# Reading the interface between a nanobody and Syd

The target is the SecY interacting protein Syd from Bacillales, possibly a single domain of it: MRQYFLLRKKYADGGLDFLFKTPFNEDVDSFIYIGEVDEDDYIEWSPIEKTKYHEFTLLESSIKTKFHSSIIEYFNSYWFADLDGFFDDYYISLDSILPKVELESFRKTLQGYKNNHNNELENIPLGMEGNGLIVVVDNTDGTVKLEDYEKGTYVRLSKSLEDLITNLHLKRRN

The starting binder is a nanobody of 113 residues: DVQLQASGGGSVQAGGSLRLSCVASQNILRFRDMGWYRQVPGSQRERVALISNTRTIYAGSVEGRFTISRDNAKNSIYLQMNNLKPEDSAVYYCRAVNFEGYWGQGTQVTVSS

Predicted starting complex, target first:
Amino acid sequence: MRQYFLLRKKYADGGLDFLFKTPFNEDVDSFIYIGEVDEDDYIEWSPIEKTKYHEFTLLESSIKTKFHSSIIEYFNSYWFADLDGFFDDYYISLDSILPKVELESFRKTLQGYKNNHNNELENIPLGMEGNGLIVVVDNTDGTVKLEDYEKGTYVRLSKSLEDLITNLHLKRRN
Amino acid sequence: DVQLQASGGGSVQAGGSLRLSCVASQNILRFRDMGWYRQVPGSQRERVALISNTRTIYAGSVEGRFTISRDNAKNSIYLQMNNLKPEDSAVYYCRAVNFEGYWGQGTQVTVSS
Repeated sequence: MRQYFLLRKKYADGGLDFLFKTPFNEDVDSFIYIGEVDEDDYIEWSPIEKTKYHEFTLLESSIKTKFHSSIIEYFNSYWFADLDGFFDDYYISLDSILPKVELESFRKTLQGYKNNHNNELENIPLGMEGNGLIVVVDNTDGTVKLEDYEKGTYVRLSKSLEDLITNLHLKRRN
Repeated sequence: DVQLQASGGGSVQAGGSLRLSCVASQNILRFRDMGWYRQVPGSQRERVALISNTRTIYAGSVEGRFTISRDNAKNSIYLQMNNLKPEDSAVYYCRAVNFEGYWGQGTQVTVSS
């Protein structure tokens, strides 16, 4: 994630004004926010490297699923509001890790996904693609796929979350 | 270039309903956030409603009366406005945000008592 946020800052310094602005959320612990809420209810944020490791053992026990290590690393790397960009022609938006709300948000996402997948978590939802495909991590091997739920089909996107994030671009023609 | 075209404004009696539409020139799932803002002349613009992939946010003054929605097939967002009040009279703007912010042209809403 560090290289991604360095790239994101480079693009923000180049004039993409909203890369570090997010809609203010009063339920989020404010240490990620910088300055004041603007007239449009946006606030600046900064990525913050996590120093406190969260154990997923209780969640894993409650849902009878052990997460692939790449999912646990995703949640334990940074606090951030946005992790989005282009991978080939796909616009990828990965789920935010916002302080105080990240685990409840993930629990809700997992429950919603299970409801549509026979109460199973063979794949773990972690984002959306710009045409409505679900970004999922294969919970067995950590590969990243795009799920078309309506067709029941998958397109392999990347070998891992780390590879996907490392190869995100912030302009379509990179 | 991103273009946003707002429509559906008009005049209505208090207690009435209107539905605003905003059509984007691009696939709306490529935006992080889309929303509706309103402005009365001489006042600051205020956010009325916002929709993203993960959440929906309403101003307290419209909660329970207004509903934001999106139709990805039509590249559109909507604002269903029910139980309109004279204080809802304003120019309504749609907005889309990804790495940059984009504004649509306003549509006038006038609510008569």

The site on Syd is built mostly from strands and loops. It includes a nonpolar stretch around Leu16, Phe18 and Leu19, and acidic residues such as Asp40, Asp41, Asp82 and Asp84. The nanobody meets it with its three binding loops, CDR1, CDR2 and CDR3, and with part of its framework. Residues are numbered sequentially along each chain, with no antibody numbering scheme.

All structures and binding outcomes here come from computation, not from experiment. Each mutant is made from the running best, initially the starting binder, and is compared with it.

## CDR1 and CDR3

Is the R32H mutant a better binder than the running best? No, it is predicted to be far poorer. The binder's Arg32, in CDR1, forms a salt bridge with Syd's Asp82 and hydrogen bonds to the backbone of Phe18 and Lys21, despite the like charge of Syd's Arg8 nearby. With histidine, no reliable complex emerges. A shorter, mostly uncharged side chain probably cannot stand in for arginine here.

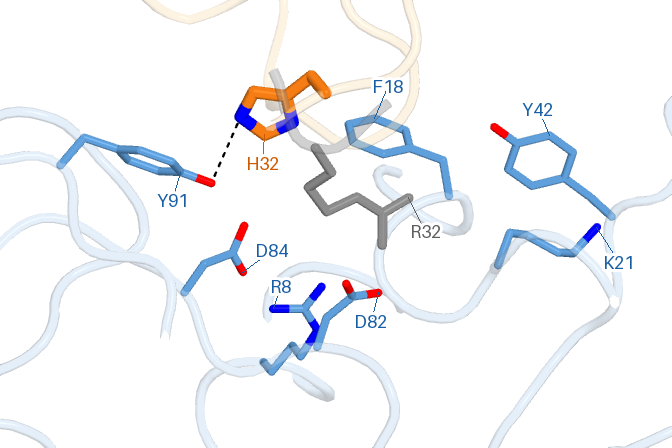
R32H near Syd's Phe18, Lys21 and Asp82, with the old side chain in gray, the new one in orange and target residues in blue. Here and below, any dashes link polar atoms that lie close in one sampled model; the text counts only contacts that most of the models share.

Would you agree that F99W and E100S, made together, improve on the running best? Yes, the mutant is predicted to bind better, and both edits are carried forward. In CDR3, Phe99 sits against Syd's Leu16, Leu19, Asp84, Phe86 and Leu170, and makes a backbone hydrogen bond with Phe18. Tryptophan keeps all this, reaches Gly85, and adds hydrogen bonds to Asp84 and the Asp17 backbone. Next door, Glu100 rests on Leu16, whereas serine only grazes Leu16, Phe18 and Arg172. A large ring with an NH donor suits a greasy pocket edged by an aspartate, but neither edit is tested alone, so the credit cannot be divided.

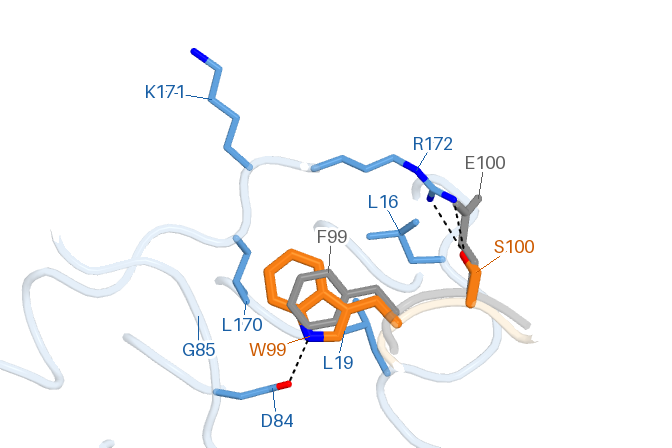
F99W and E100S with Syd's Leu16, Leu19, Asp84, Leu170 and Arg172.

Suppose R30I is introduced into CDR1: what happens to binding? It is predicted to weaken greatly. The binder's Arg30 lies against Syd's Tyr91, Gly130 and Arg173, so removing its charge might seem to relieve a repulsion. Yet the isoleucine mutant finds no dependable placement on the target. The old contacts do not explain so large a loss.

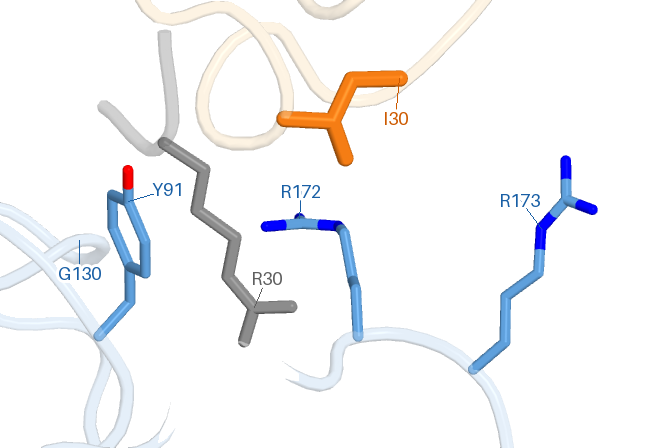
R30I beside Syd's Tyr91, Gly130, Arg172 and Arg173.

How does the D33N mutant fare against the running best? It fares far worse in the prediction. The binder's Asp33, also in CDR1, simply rests against Syd's Pro23. Asparagine is almost the same size, yet the complex can no longer be modelled with confidence. The negative charge may help organize the binder's own arginine-rich surface, though the contact with the target offers no explanation.

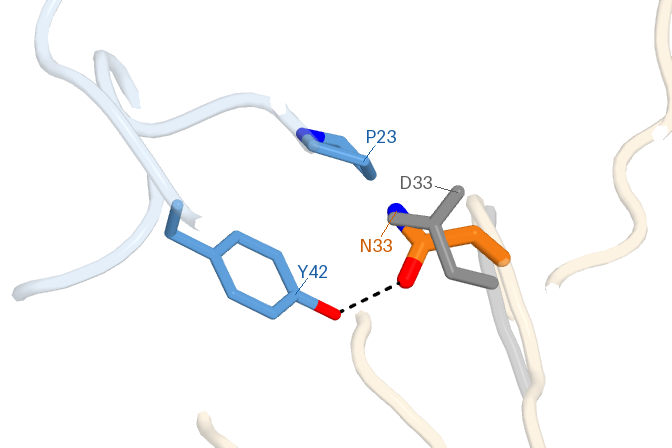
D33N next to Syd's Pro23 and Tyr42.

## CDR2 and the neighboring loops

What outcome should we expect from R55Q? Predicted binding improves greatly, and this mutant becomes the running best. In CDR2, Arg55 hydrogen bonds to the backbone of Syd's Pro23. Glutamine instead hydrogen bonds to Asn25 and leans on Leu98, and a shorter, neutral amide plausibly suits these uncharged neighbors.

The rest of the interface shifts too. The binder's Leu29 trades Syd's Asn131 for Met128 and Gly132, and its Arg32 settles against Phe18. Meanwhile its Arg95 leaves Phe18, and its Arg47 loses a salt bridge with Asp41. The gain may therefore reflect a reseating of the whole binder.

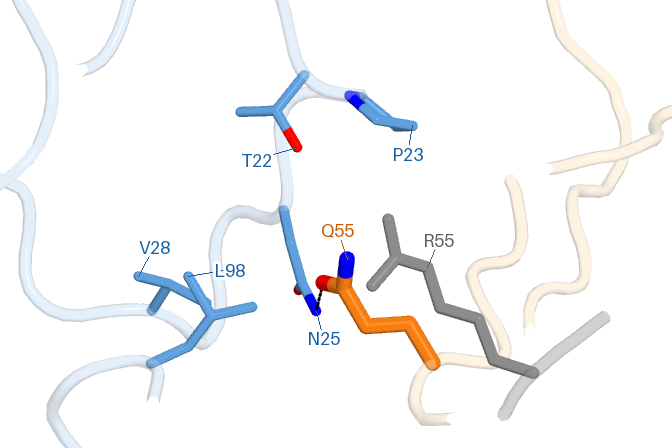
R55Q among Syd's Pro23, Asn25, Val28 and Leu98.

Does R32Q, back in CDR1, make a better binder than the running best? No, the prediction makes it a much poorer one. The binder's Arg32 now touches Syd's Phe18, bonds to the Lys21 backbone and still pairs with Asp82. Glutamine can donate hydrogen bonds but cannot form a salt bridge, and the mutant has no convincing bound arrangement. As with histidine, the missing charge is a likely cause.

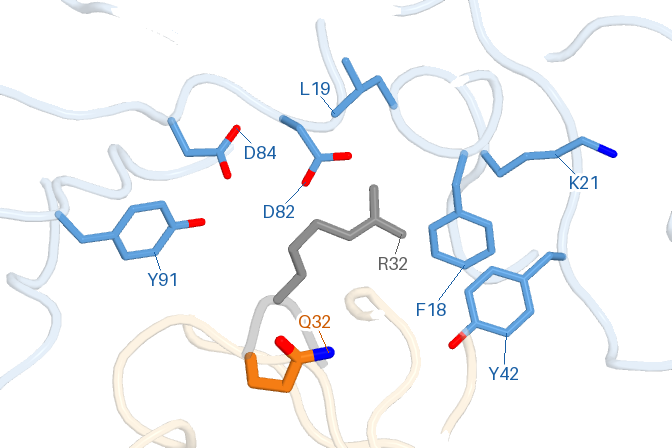
R32Q laid onto the earlier design's pose, near Syd's Phe18, Lys21 and Asp82.

Is it fair to claim that L50V beats the running best? Yes, it is computed to bind better, and the edit is kept. Both leucine and valine at this CDR2 position sit against Syd's Pro23, so the contact changes lie elsewhere. The binder's Arg47 regains its salt bridge with Asp41, while its Arg32 picks up Asp84 and loses the bond to the Lys21 backbone. The smaller side chain may let the surfaces settle together while preserving the nonpolar contact.

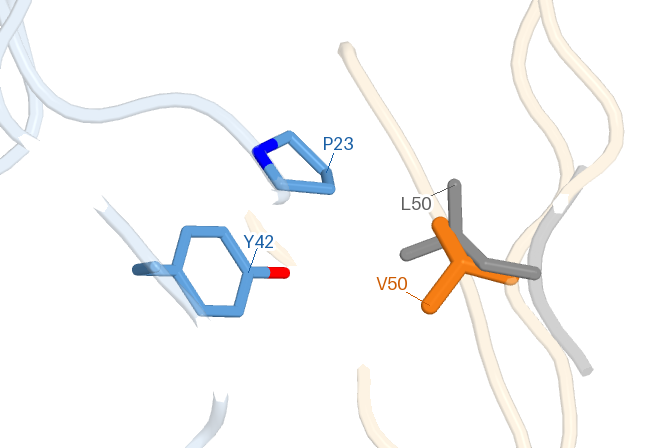
L50V with Syd's Pro23 and Tyr42.

If W99P is introduced into CDR3, what becomes of binding? It is expected to fall sharply. The binder's Trp99 fills the pocket of Syd's Leu16, Leu19, Phe86 and Leu170 and hydrogen bonds to Asp84. Proline touches only Phe18. Other binder residues let go as well: Val97 of Phe18, Leu29 of Gly130, and Arg32 of Asp84. Proline is probably too small for the pocket, and its rigid backbone may also distort the loop.

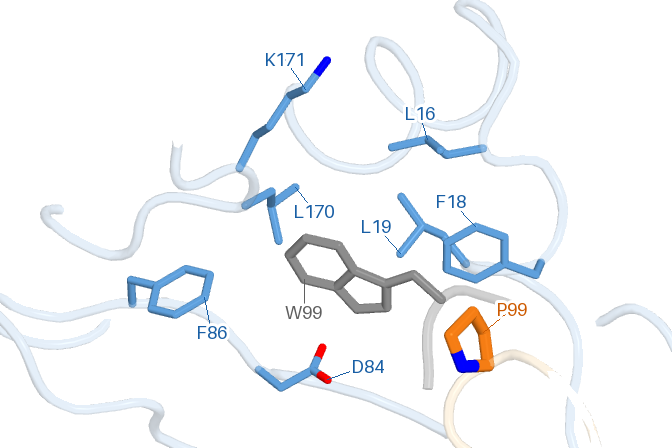
W99P with Syd's Leu16, Phe18, Leu19, Asp84, Phe86 and Leu170.

## Around Syd's Asp82

How does the R32N mutant compare with the running best? It is predicted to do far worse. In this background the binder's Arg32 lies against Syd's Asp82 and Asp84, forms a salt bridge with the former and bonds to the Phe18 backbone. With asparagine, the binding arrangement becomes too uncertain to read. Being both short and neutral, it presumably lacks the reach and the charge for this acidic spot.

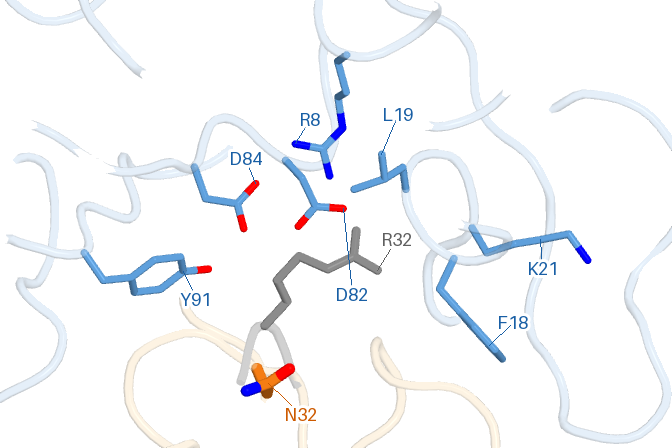
R32N laid onto the earlier design's pose, near Syd's Phe18, Asp82 and Asp84.

What is the expected outcome of R32K? Predicted binding is about unchanged, so the running best keeps arginine. Lysine preserves the salt bridge with Syd's Asp82 and the bond to the Phe18 backbone, adds one to the Lys21 backbone, and gives up the contact with Asp84. Set beside histidine, glutamine and asparagine, this suggests that a positive charge on a long side chain is what counts, even with Syd's Arg8 close by.

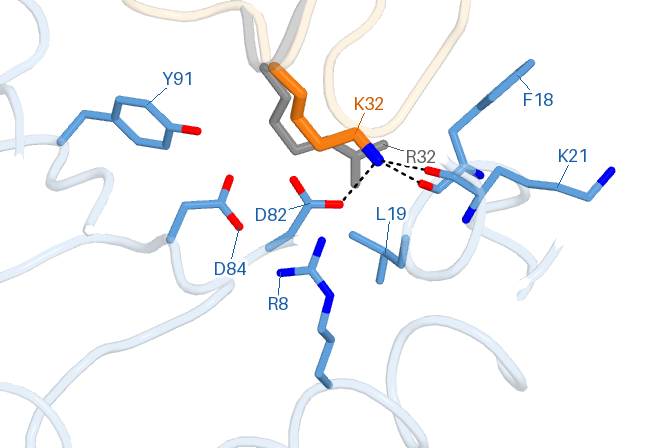
R32K with Syd's Arg8, Phe18, Lys21, Asp82 and Asp84.

## Around Syd's Ser96, Gly130 and Asp40

Is the T54S mutant a better binder than the running best? No, it is modelled as a poorer one. In CDR2, Thr54 rests on Syd's Asp95, hydrogen bonds to Ser96 and makes a backbone hydrogen bond to Ser105. Serine retains only the bond to Ser96. Threonine's extra methyl group probably provides packing and helps hold the loop in position.

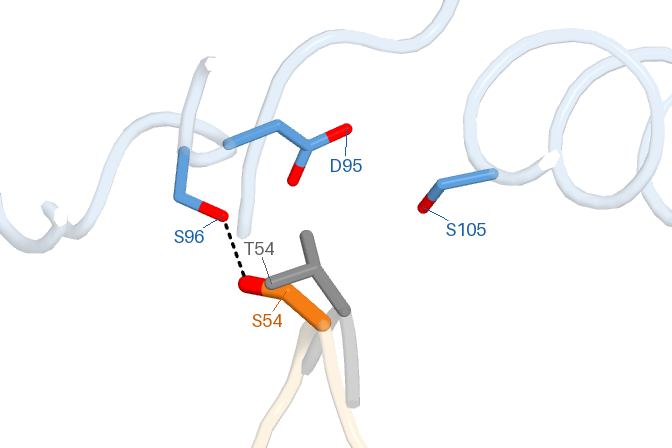
T54S beside Syd's Asp95, Ser96 and Ser105.

Would you agree that L29M binds better than the running best? The prediction disagrees, rating the two about equal, and leucine stays. The binder's Leu29, in CDR1, lies across Syd's Met128, Gly130 and Gly132, and methionine covers the same residues. Glycines have no side chains, so this surface probably makes few demands on shape.

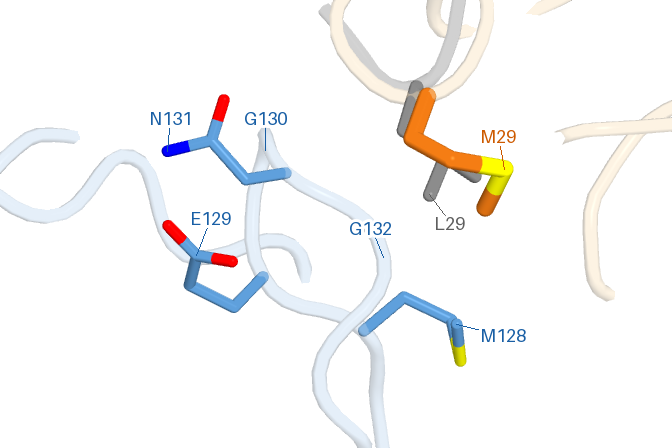
L29M over Syd's loop region from Met128 to Gly132.

Suppose R95Y is made in CDR3: how does binding respond? It is predicted to weaken. The binder's Arg95 forms a salt bridge with Syd's Asp40, whereas tyrosine leaves Asp40 and lies against Tyr42. The binder's Asp33 loses its own contact with Tyr42, though its Arg32 regains the bond to the Lys21 backbone. The new aromatic contact apparently does not repay the lost charge pair.

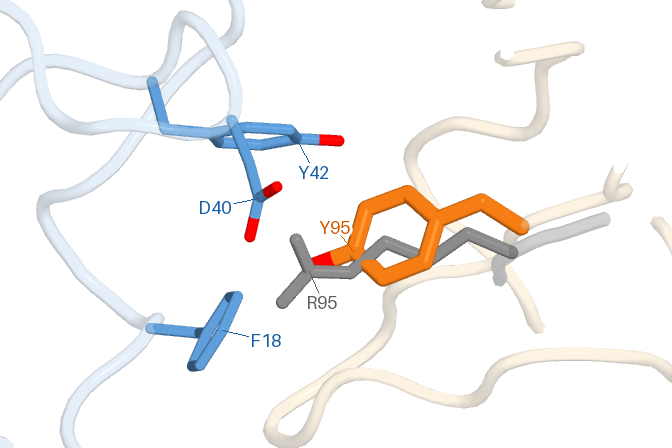
R95Y with Syd's Phe18, Asp40 and Tyr42.

How does the L29F mutant fare against the running best? It fares about equally in the model and is not adopted. Phenylalanine lies on Syd's Met128, Gly130 and Gly132, just as leucine does. Elsewhere, the binder's Trp99 gains packing against Asp84, and its Asn27 loses a hydrogen bond to the Gly130 backbone. There seems to be room for a ring here, but no reward for it.

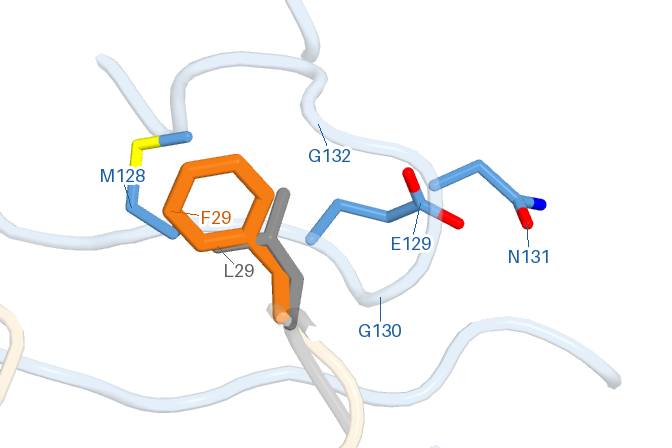
L29F with Syd's Met128, Gly130 and Gly132.

What should we expect from R30L in CDR1? Little change in binding is predicted, and arginine is retained. Leucine keeps the contact that the binder's Arg30 makes with Syd's Tyr91 and removes a positive charge near Arg172. However, the binder's Arg32 loses its packing on Asp82 and Asp84, and its Trp99 loses the hydrogen bond to Asp84.

The charge at position 30 therefore looks dispensable in this design. Isoleucine may have fared so differently because it branches next to the backbone, but it was tried in an earlier background, so the comparison is uncertain.

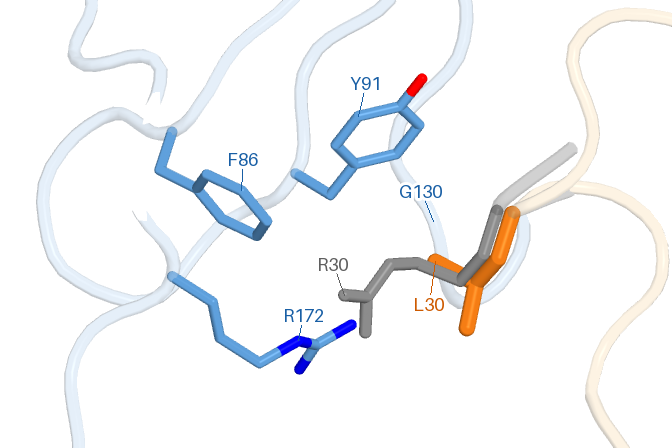
R30L near Syd's Phe86, Tyr91, Gly130 and Arg172.

Does L29H give a better binder than the running best? No, the two are predicted to be on par, and leucine again stays. Histidine covers the same Met128, Gly130 and Gly132 of Syd, while the binder's Asn27 loses its bond to the Gly130 backbone and its Arg32 slips off Asp84. Since even a polar ring is tolerated, the position appears to need only a reasonably bulky side chain.

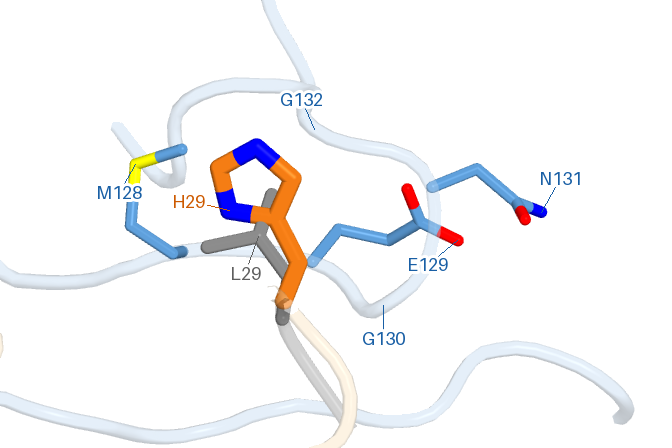
L29H against Syd's Met128, Gly130 and Gly132.

## The whole interface

The best design overall carries L50V, R55Q, F99W and E100S. It is predicted to bind far better than the starting nanobody, with a confidently modelled interface.

Its sequence is: DVQLQASGGGSVQAGGSLRLSCVASQNILRFRDMGWYRQVPGSQRERVAVISNTQTIYAGSVEGRFTISRDNAKNSIYLQMNNLKPEDSAVYYCRAVNWSGYWGQGTQVTVSS

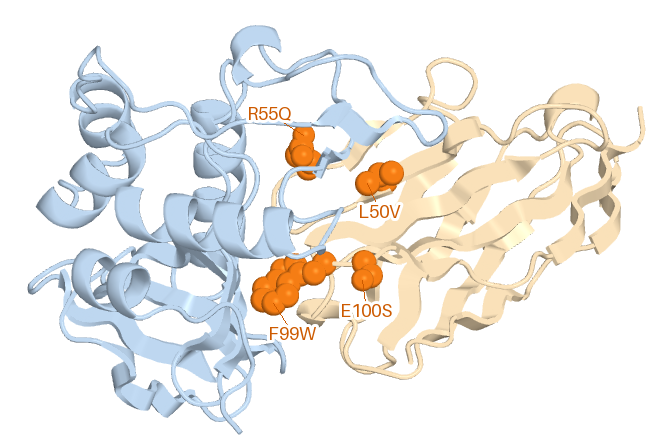
The final complex, with Syd in pale blue, the binder in pale orange and the side chains that differ from the start as orange spheres.

What does Syd want from a binder? The predictions favor a long, positive side chain, arginine or lysine, at binder position 32 to pair with Syd's Asp82. They favor a large aromatic residue at 99 for the pocket of Leu16, Leu19, Phe86 and Leu170, with tryptophan preferred when introduced alongside serine at 100. Arginine at 95 is favored opposite Syd's Asp40, which the binder's framework residues Tyr37, Arg45 and Trp103 also contact, although those were never varied.

In CDR2, the predictions favor a compact valine at 50 against Syd's Pro23, threonine at 54 by Asp95 and Ser96, and a neutral glutamine at 55 by Asn25 and Leu98. In CDR1, aspartate is best left at 33, while position 29 accepts leucine, methionine, phenylalanine or histidine, and position 30 accepts arginine or leucine.

The largest predicted losses come from neutral residues at 32, proline at 99, asparagine at 33 and isoleucine at 30. Serine at 54 and tyrosine at 95 cost less, but the predictions argue against them too.